Designing an antibody against ferrous iron transport protein A

The target is ferrous iron transport protein A from Gammaproteobacteria: MLTLWDAPKGASVTITGLKQGLHQLVLNRLSEMGLDQGQTVLCLRRSPFNGPVVVAIADCVYSLEQQIASHIFIQPLS

The starting antibody Fv, numbered sequentially along its heavy (H:) and light (L:) chains: VH: EVQLVESGGGLVQPGGSLRLSCAASGFTFEEYSFHWVRQAPGKGLEWVASIIDDSIFKYYADSVKGRFTISADTSKNTAYLQMNSLRAEDTAVYYCARSPDEEDHLALLYWGQGTLVTVSS VL: DIQMTQSPSSLSASVGDRVTITCRASQSIIYLLAWYQQKPGKAPKLLIYSGTFLASGVPSRFSGSRSGTDFTLTISSLQPEDFATYYCQQLDLSGRWTFGQGTKVEIK

Modelled complex:
Amino acid sequence: MLTLWDAPKGASVTITGLKQGLHQLVLNRLSEMGLDQGQTVLCLRRSPFNGPVVVAIADCVYSLEQQIASHIFIQPLS
Amino acid sequence: EVQLVESGGGLVQPGGSLRLSCAASGFTFEEYSFHWVRQAPGKGLEWVASIIDDSIFKYYADSVKGRFTISADTSKNTAYLQMNSLRAEDTAVYYCARSPDEEDHLALLYWGQGTLVTVSS
Amino acid sequence: DIQMTQSPSSLSASVGDRVTITCRASQSIIYLLAWYQQKPGKAPKLLIYSGTFLASGVPSRFSGSRSGTDFTLTISSLQPEDFATYYCQQLDLSGRWTFGQGTKVEIK
């Protein structure tokens, strides 16, 4: 299962779900960002040394830490 | 130092097939993507397909989806464009291009010289 | 259906003129716009990335600016080597790379 943490720079992906184990406060933040099943996300860059992945969601840009991005399932947008 | 060289162009009949290659040379490519952009004679640029590494992240223009397949062999630093069911409107110079590897931007910095594909009876 | 509206289609100018080319993005992904220069028989050359940043080795007379979804390429003082065709390009959220139709800058 691919996660948003696995998305390379330049990849456009669709969120397919959330992995079990995220704290409710984190789930609330993801919902506020619009990270729902079916949402399109573009990976803009990856930070070195396991730093955050930077993504575009609609017209906003977010930095997501590994522990968050690794819980967001994706598939390539085709 | 970075160089992109396209090959495999030529004359082909409608309904035929061709396979284009884009050989990359230079520094090691950590975030390695290939893009195909074509230009019909006297016309503008048209994006065709992209692949990120040798991966499942592949993207196609609607005009070629289902007929063209992009692939890559990272061990050979080479990308391919398999073109099937060719039509006259596919006649163009086909450029290979690459976005910068470690910058905060996504733009096509490196380009090859192009290879001509002519589809006519 | 994503389109880039680029204007004008062509223009005539003299050496030393200020030249302005406009591209309207069809979506609000404004930081992923680039500008390219192409001379006959040559591959395109990147000028501006992310709307406003000058690519390495590009003369400072080239600049990019943005107002909403309108992007402008400006050549502050046109030089003989600047007579070429210019394209804007957008990368959208769906991973599609879309070019404007081009602007041909010709000597007057």
């Amino acid at each position: 299962m691919l996660t948003l943490w696995d998305a390379p720079k330049g990849a456009s992906v669709t969120i397919t779900g959330l992995k079990q184990g995220l704290h409710q406060l984190v789930l609330n933040r993801l919902s506020e960002m619009g990270l729902d099943q079916g949402q399109t996300v573009l990976c803009l860059r990856r930070s070195p040394f396991n730093g955050p992945v930077v993504v575009a969601i609609a017209d906003c840009v977010y930095s997501l830490e590994q522990q968050i991005a690794s819980h967001i399932f994706i598939q390539p947008l085709s | 130092e970075v160089q992109l060289v396209e090959s495999g162009g030529g004359l082909v009949q409608p309904g035929g097939s061709l396979r284009l290659s884009c050989a990359a040379s230079g520094f090691t490519f950590e975030e390695y993507s290939f893009h195909w952009v074509r230009q019909a004679p006297g016309k503008g640029l048209e994006w065709v397909a992209s692949i990120i590494d040798d991966s499942i992240f592949k993207y196609y223009a609607d005009s070629v989806k289902g007929r063209f397949t992009i692939s890559a062999d990272t061990s050979k630093n080479t990308a391919y464009l398999q073109m099937n069911s060719l039509r006259a409107e596919d006649t163009a110079v086909y450029y290979c291009a690459r976005s910068p590897d470690e910058e905060d931007h996504l733009a096509l910095l490196y380009w090859g010289q192009g290879t001509l594909v002519t589809v006519s009876s | 259906d994503i389109q880039m509206t680029q204007s004008p289609s062509s223009l005539s100018a003299s050496v030393g003129d200020r030249v302005t080319i406009t591209c309207r993005a069809s979506q609000s992904i404004i930081y992923l716009l680039a500008w390219y220069q192409q001379k006959p028989g040559k591959a395109p050359k990147l000028l501006i990335y992310s709307g406003t940043f000058l690519a390495s080795g590009v003369p400072s007379r080239f600049s990019g600016s943005r107002s909403g979804t309108d992007f402008t390429l400006t050549i502050s003082s046109l030089q003989p080597e600047d007579f070429a065709t210019y394209y804007c390009q957008q990368l959208d959220l769906s991973g599609r790379w879309t070019f404007g139709q081009g602007t041909k800058v010709e000597i007057k």

Nothing here was measured; all structures and effects on binding are computational predictions.

1. Problem: Does phenylalanine in place of H:Tyr59 in CDR-H2, together with arginine in place of L:Tyr31 in CDR-L1, hurt binding? Solution: Yes, binding is predicted to suffer. H:Tyr59 rests against target Ala11 and Ser12 and hydrogen-bonds to the Ser12 backbone. Phenylalanine keeps the packing but lacks the hydroxyl for that bond. L:Tyr31 lies against target Leu44 and Val61, a nonpolar patch that the charged arginine only grazes. Either loss could matter, and the starting design remains the best so far.

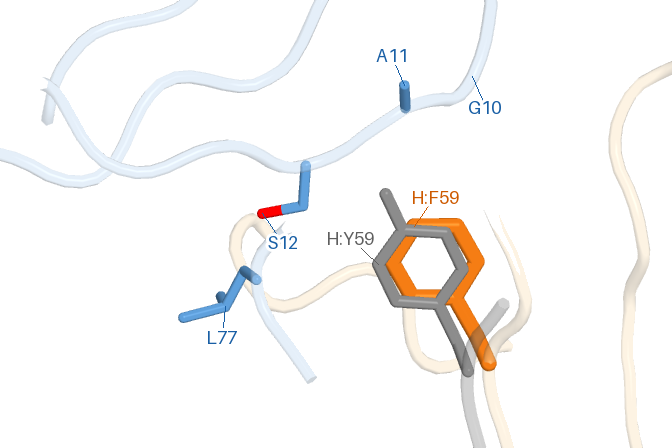
Phenylalanine in place of H:Tyr59 near target Ala11 and Ser12, with the old side chain gray, the new one orange and target residues blue. Throughout, dashed lines are the polar contacts of just the one model drawn; the text counts only contacts that most of the models share.

2. Problem: Is binding left intact by glutamine in place of H:Lys58, serine in place of H:Asp101, arginine in place of H:Asp104 and phenylalanine in place of L:Leu91? Solution: No, predicted binding is severely impaired, and the mutant cannot be placed reliably on the target. The first two positions make only faint contact beforehand. H:Asp104 in CDR-H3, however, forms a salt bridge with target Arg45, so arginine would bring like charges together. L:Leu91 in CDR-L3 sits against target Leu42, where a ring may be too bulky. Both are plausible causes, but neither is isolated.

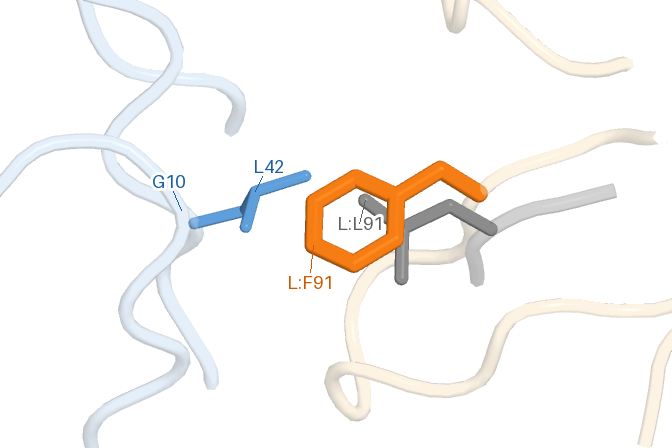
Phenylalanine in place of L:Leu91, with target Gly10 and Leu42.

3. Problem: Could you tell me whether valine in place of H:Phe57 in CDR-H2 improves affinity? Solution: No, predicted affinity drops sharply. The phenylalanine ring nestles among target Pro8, Ala11, Val13 and Pro76, and with valine no convincing pose emerges. Valine is also hydrophobic, but it is probably too short to cover this surface.

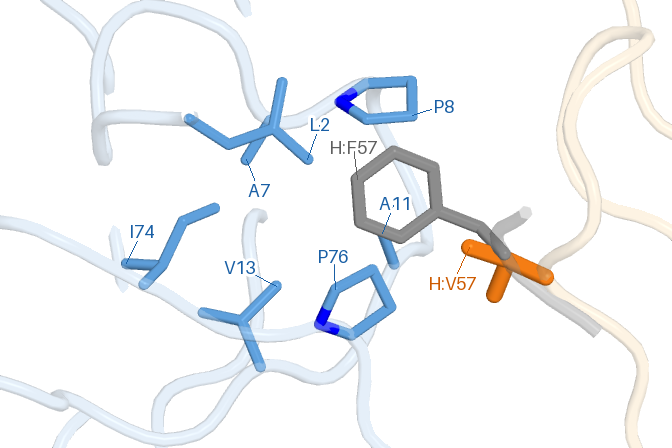
Valine in place of H:Phe57, with target residues including Pro8, Ala11, Val13 and Pro76.

4. Problem: How would you describe the impact of arginine in place of H:Lys58, phenylalanine in place of H:Tyr59, leucine in place of H:Pro100 and glutamate in place of H:Asp104? Solution: Negative, the prediction suggests. The bond from H:59 to target Ser12 disappears again. Glutamate still touches target Arg45 but loses the salt bridge, so keeping the charge does not guarantee the geometry. Leucine preserves the backbone bond from H:100 to target Lys9, while H:Arg58 finds no lasting partner. L:Tyr31 gains packing with target Ala56 and a bond to the target Ala58 backbone, apparently too little to compensate.

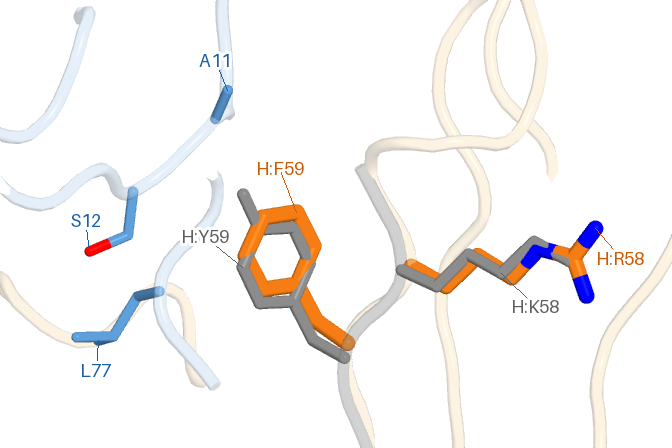
Phenylalanine in place of H:Tyr59 and arginine in place of H:Lys58, with target Ala11, Ser12 and Leu77.

5. Problem: Suppose we introduce phenylalanine in place of L:Tyr31. What happens to binding? Solution: Predicted binding stays about the same. The ring leaves target Leu44 and only brushes Val61, which suggests that the tyrosine's packing contributes little. The edit is not kept.

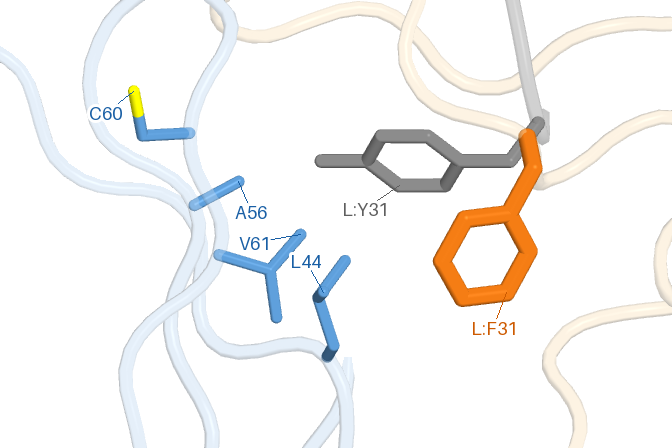
Phenylalanine in place of L:Tyr31, with target Leu44, Ala56, Cys60 and Val61.

6. Problem: Do leucine in place of H:Phe57 and asparagine in place of H:Leu106 hurt binding? Solution: Yes, they are predicted to hurt it badly, leaving no trustworthy pose. Leucine lacks the broad, flat face that phenylalanine offers target Pro8, Ala11, Val13 and Pro76. In CDR-H3, polar asparagine replaces a side chain lying against target Lys9 and Leu44. The result agrees with mutant 3, although the two edits cannot be separated.

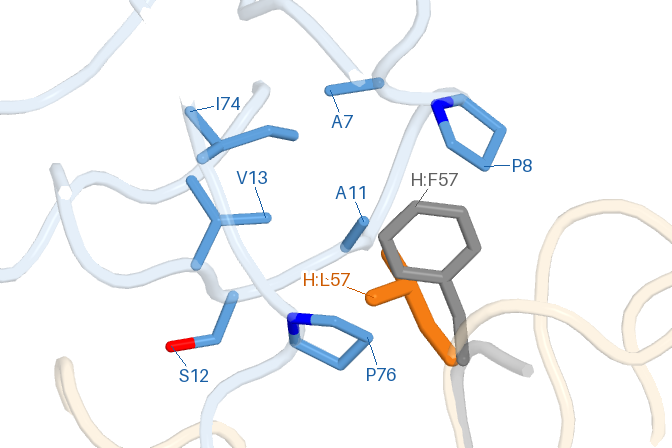
Leucine in place of H:Phe57, overlaid on the earlier design's pose, with target Pro8, Ala11, Val13 and Pro76.

7. Problem: Does phenylalanine in place of H:Tyr59, on its own, leave binding intact? Solution: No, it impairs predicted binding. Packing against target Ala11 and Ser12 survives, but the hydrogen bond to the Ser12 backbone does not. This points to the hydroxyl as the useful feature, and its loss could account for much of the decline in mutants 1 and 4.

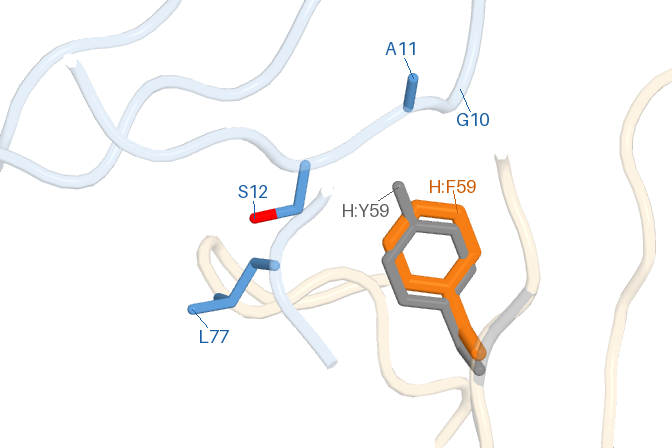
Phenylalanine in place of H:Tyr59, with target Gly10, Ala11, Ser12 and Leu77.

8. Problem: Can you say whether asparagine in place of H:Asp101 in CDR-H3 improves affinity? Solution: No, computed affinity holds steady. The aspartate hardly reaches target Lys9, whereas asparagine bonds to it through its own backbone. Elsewhere, H:Asp104 loses its packing against target Arg45 and L:Tyr31 its packing against target Leu44. The gain and losses may cancel, and the starting design is still the best so far.

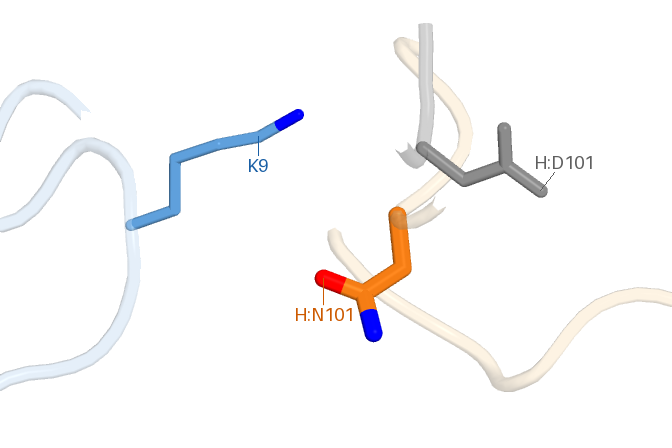
Asparagine in place of H:Asp101, with target Lys9.

9. Problem: What is the impact of tyrosine in place of H:His105 in CDR-H3? Solution: Positive, according to the prediction. Histidine makes only a glancing contact with target Lys9, but with tyrosine the backbone at this position hydrogen-bonds to it. Since the ring makes no evident contact, the benefit may come from how the loop sits. This mutant becomes the best design so far.

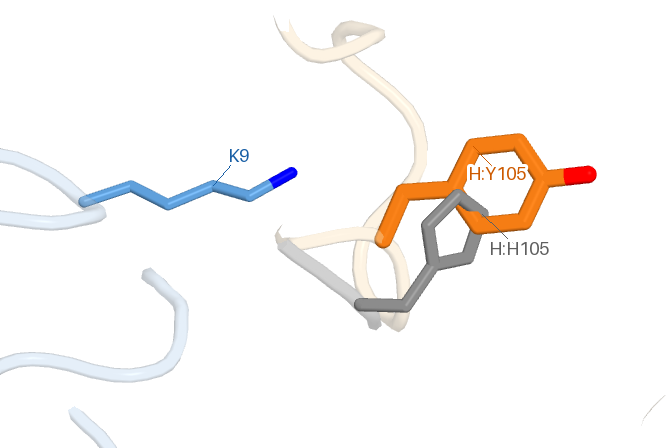
Tyrosine in place of H:His105, with target Lys9.

10. Problem: Suppose we add glutamine in place of H:Asp101 and alanine in place of L:Gly95 in CDR-L3. What happens to binding? Solution: Predicted binding increases. Where aspartate scarcely meets target Lys9, glutamine packs against it, bonds to it through its own backbone, and reaches the lysine's backbone with its side chain. Its amide extends further than asparagine's, which may allow that last bond. Alanine lightly touches target Gly10 and Leu42, as well as the Ser12 that glycine skims. Their separate shares are unknown, and both edits are carried forward.

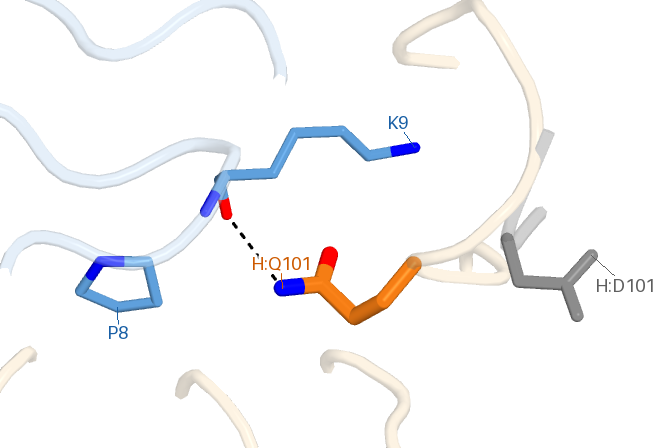
Glutamine in place of H:Asp101, with target Pro8 and Lys9.

11. Problem: Does proline in place of the new L:Ala95 hurt binding? Solution: Yes, the predicted damage is large. Alanine's light contacts vanish, and so do the backbone bonds from L:Leu93 to target Ser12 and from H:Tyr105 to target Lys9. H:Tyr59 also slips off target Ala11. Fresh heavy-chain packing against target Leu2, Ile74 and Arg45 does not make up for this. Proline restricts the backbone, so it probably reshapes CDR-L3 and shifts the whole fit. Alanine stays.

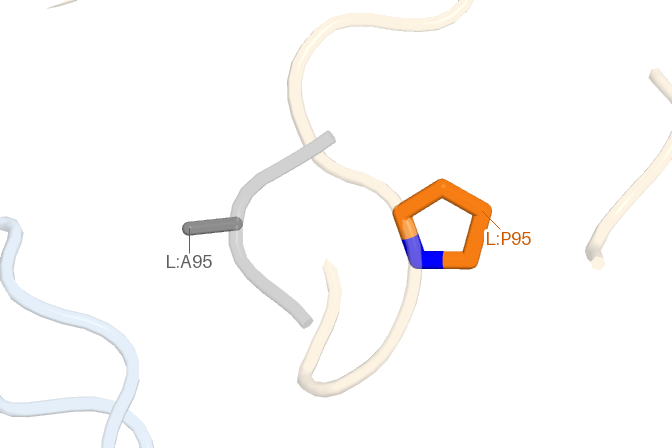
Proline in place of L:Ala95, with the old binder overlaid on the new pose and no target residue near enough to draw.

12. Problem: In the best design so far, does phenylalanine in place of H:Tyr59 leave binding intact? Solution: No, predicted binding is greatly impaired. The tyrosine here also packs against target Leu77, and phenylalanine loses both that contact and the bond to the target Ser12 backbone. The edits gathered since mutant 7 have not made the hydroxyl dispensable.

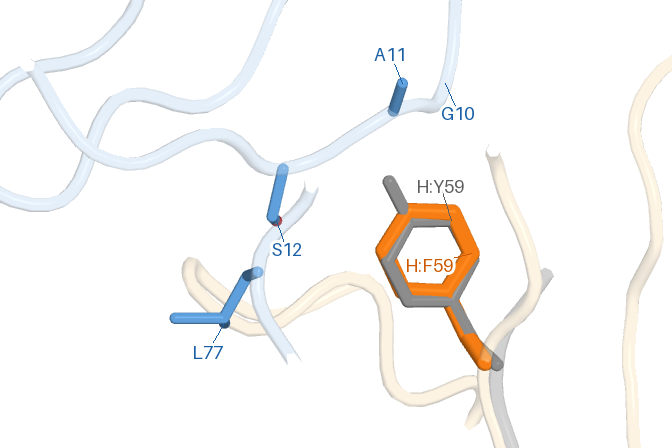
Phenylalanine in place of H:Tyr59, beside target Gly10, Ala11, Ser12 and Leu77.

13. Problem: Could you tell me whether affinity improves with valine in place of H:Asp53, leucine in place of H:Glu102, valine in place of H:Tyr105 and glutamine in place of L:Ser94? Solution: Yes, predicted affinity improves. In CDR-L3, the longer glutamine packs against target Leu77, which serine only skims, and H:Ile56 gains contact with target Leu2. H:Val105 keeps the backbone bond to target Lys9, so that bond needs no ring. Neither H:Val53 nor H:Leu102 holds on to the target, so contacts do not explain any part they play. No single edit can be credited, and all four enter the best design so far.

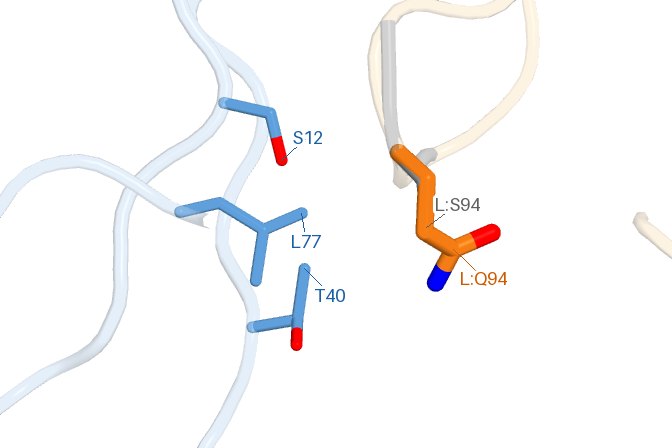
Glutamine in place of L:Ser94, with target Ser12, Thr40 and Leu77.

14. Problem: How would you describe the impact of restoring aspartate in place of H:Gln101? Solution: Negative, in the computed comparison. Glutamine's bond to the target Lys9 backbone is lost, and aspartate makes no stable contact despite the lysine's opposite charge. H:Leu102 gains a backbone bond to Lys9, but H:Pro100 loses its own, and the salt bridge from H:Asp104 to target Arg45 breaks. Glutamine appears to help position the whole loop, and it stays.

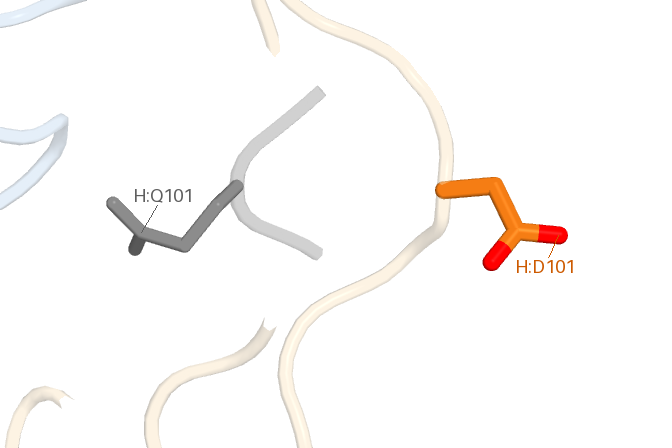
Aspartate in place of H:Gln101, with the old binder overlaid on the new pose and no target residue near enough to draw.

15. Problem: Suppose we introduce threonine in place of H:Phe57 and tryptophan in place of H:Leu106. What happens to binding? Solution: Predicted binding falls steeply, and no dependable pose is found. Small, polar threonine is a poor match for target Pro8, Ala11, Val13 and Pro76. Tryptophan may crowd the space where leucine now meets target Lys9 and Gly10. Losing the phenylalanine could be enough, given mutant 3, so the effect of tryptophan remains uncertain.

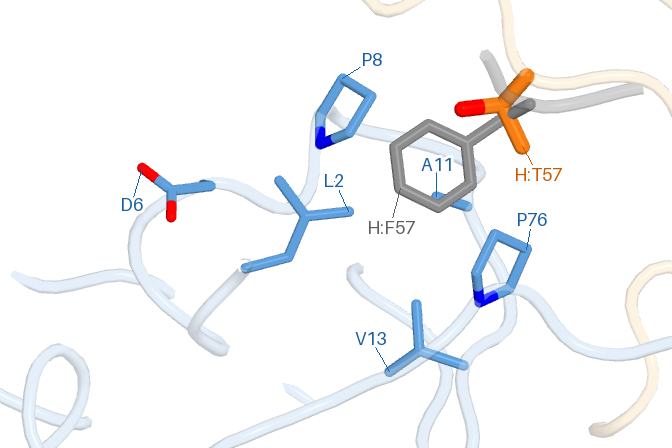
Threonine in place of H:Phe57, overlaid on the earlier design's pose, with target Pro8, Ala11, Val13 and Pro76.

The best design overall is mutant 13, which carries H:Val53, H:Gln101, H:Leu102, H:Val105, L:Gln94 and L:Ala95. It is predicted to bind far better than the starting design, through a confidently modelled interface.

Its sequence is: VH: EVQLVESGGGLVQPGGSLRLSCAASGFTFEEYSFHWVRQAPGKGLEWVASIIVDSIFKYYADSVKGRFTISADTSKNTAYLQMNSLRAEDTAVYYCARSPQLEDVLALLYWGQGTLVTVSS VL: DIQMTQSPSSLSASVGDRVTITCRASQSIIYLLAWYQQKPGKAPKLLIYSGTFLASGVPSRFSGSRSGTDFTLTISSLQPEDFATYYCQQLDLQARWTFGQGTKVEIK

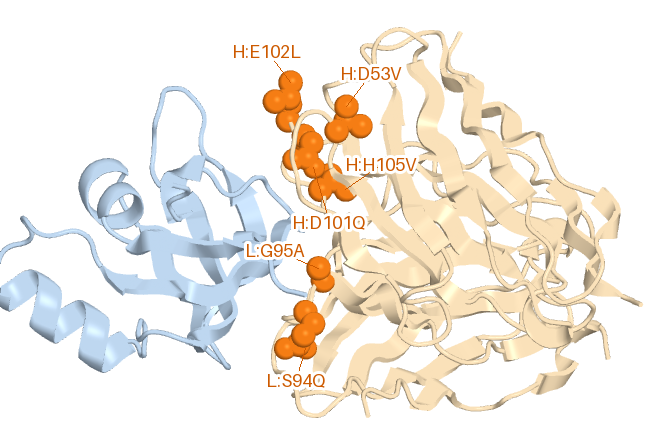
The whole final complex, with the target pale blue, the binder pale orange and side chains that differ from the start as orange spheres.

For this target, the predictions favor a broad aromatic ring at H:57 to cover target Pro8, Ala11, Val13 and Pro76, and tyrosine at H:59 to bond to the target Ser12 backbone. They favor a CDR-H3 that surrounds target Lys9 with backbone bonds from H:100, H:103 and H:105, supported by glutamine at H:101 and by aspartate at H:104 paired with target Arg45. Leucines at H:106, L:32, L:91 and L:93 supply packing, with L:93 also bonding to target Ser12, while L:Gln94 reaches target Leu77. The individual worth of these residues is less well tested.

The predictions argue against a smaller side chain at H:57, removing the hydroxyl at H:59, returning to aspartate at H:101 and placing proline at L:95. Replacing H:Asp104, H:Leu106 or L:Leu91 also looks risky, though each is changed only alongside other edits.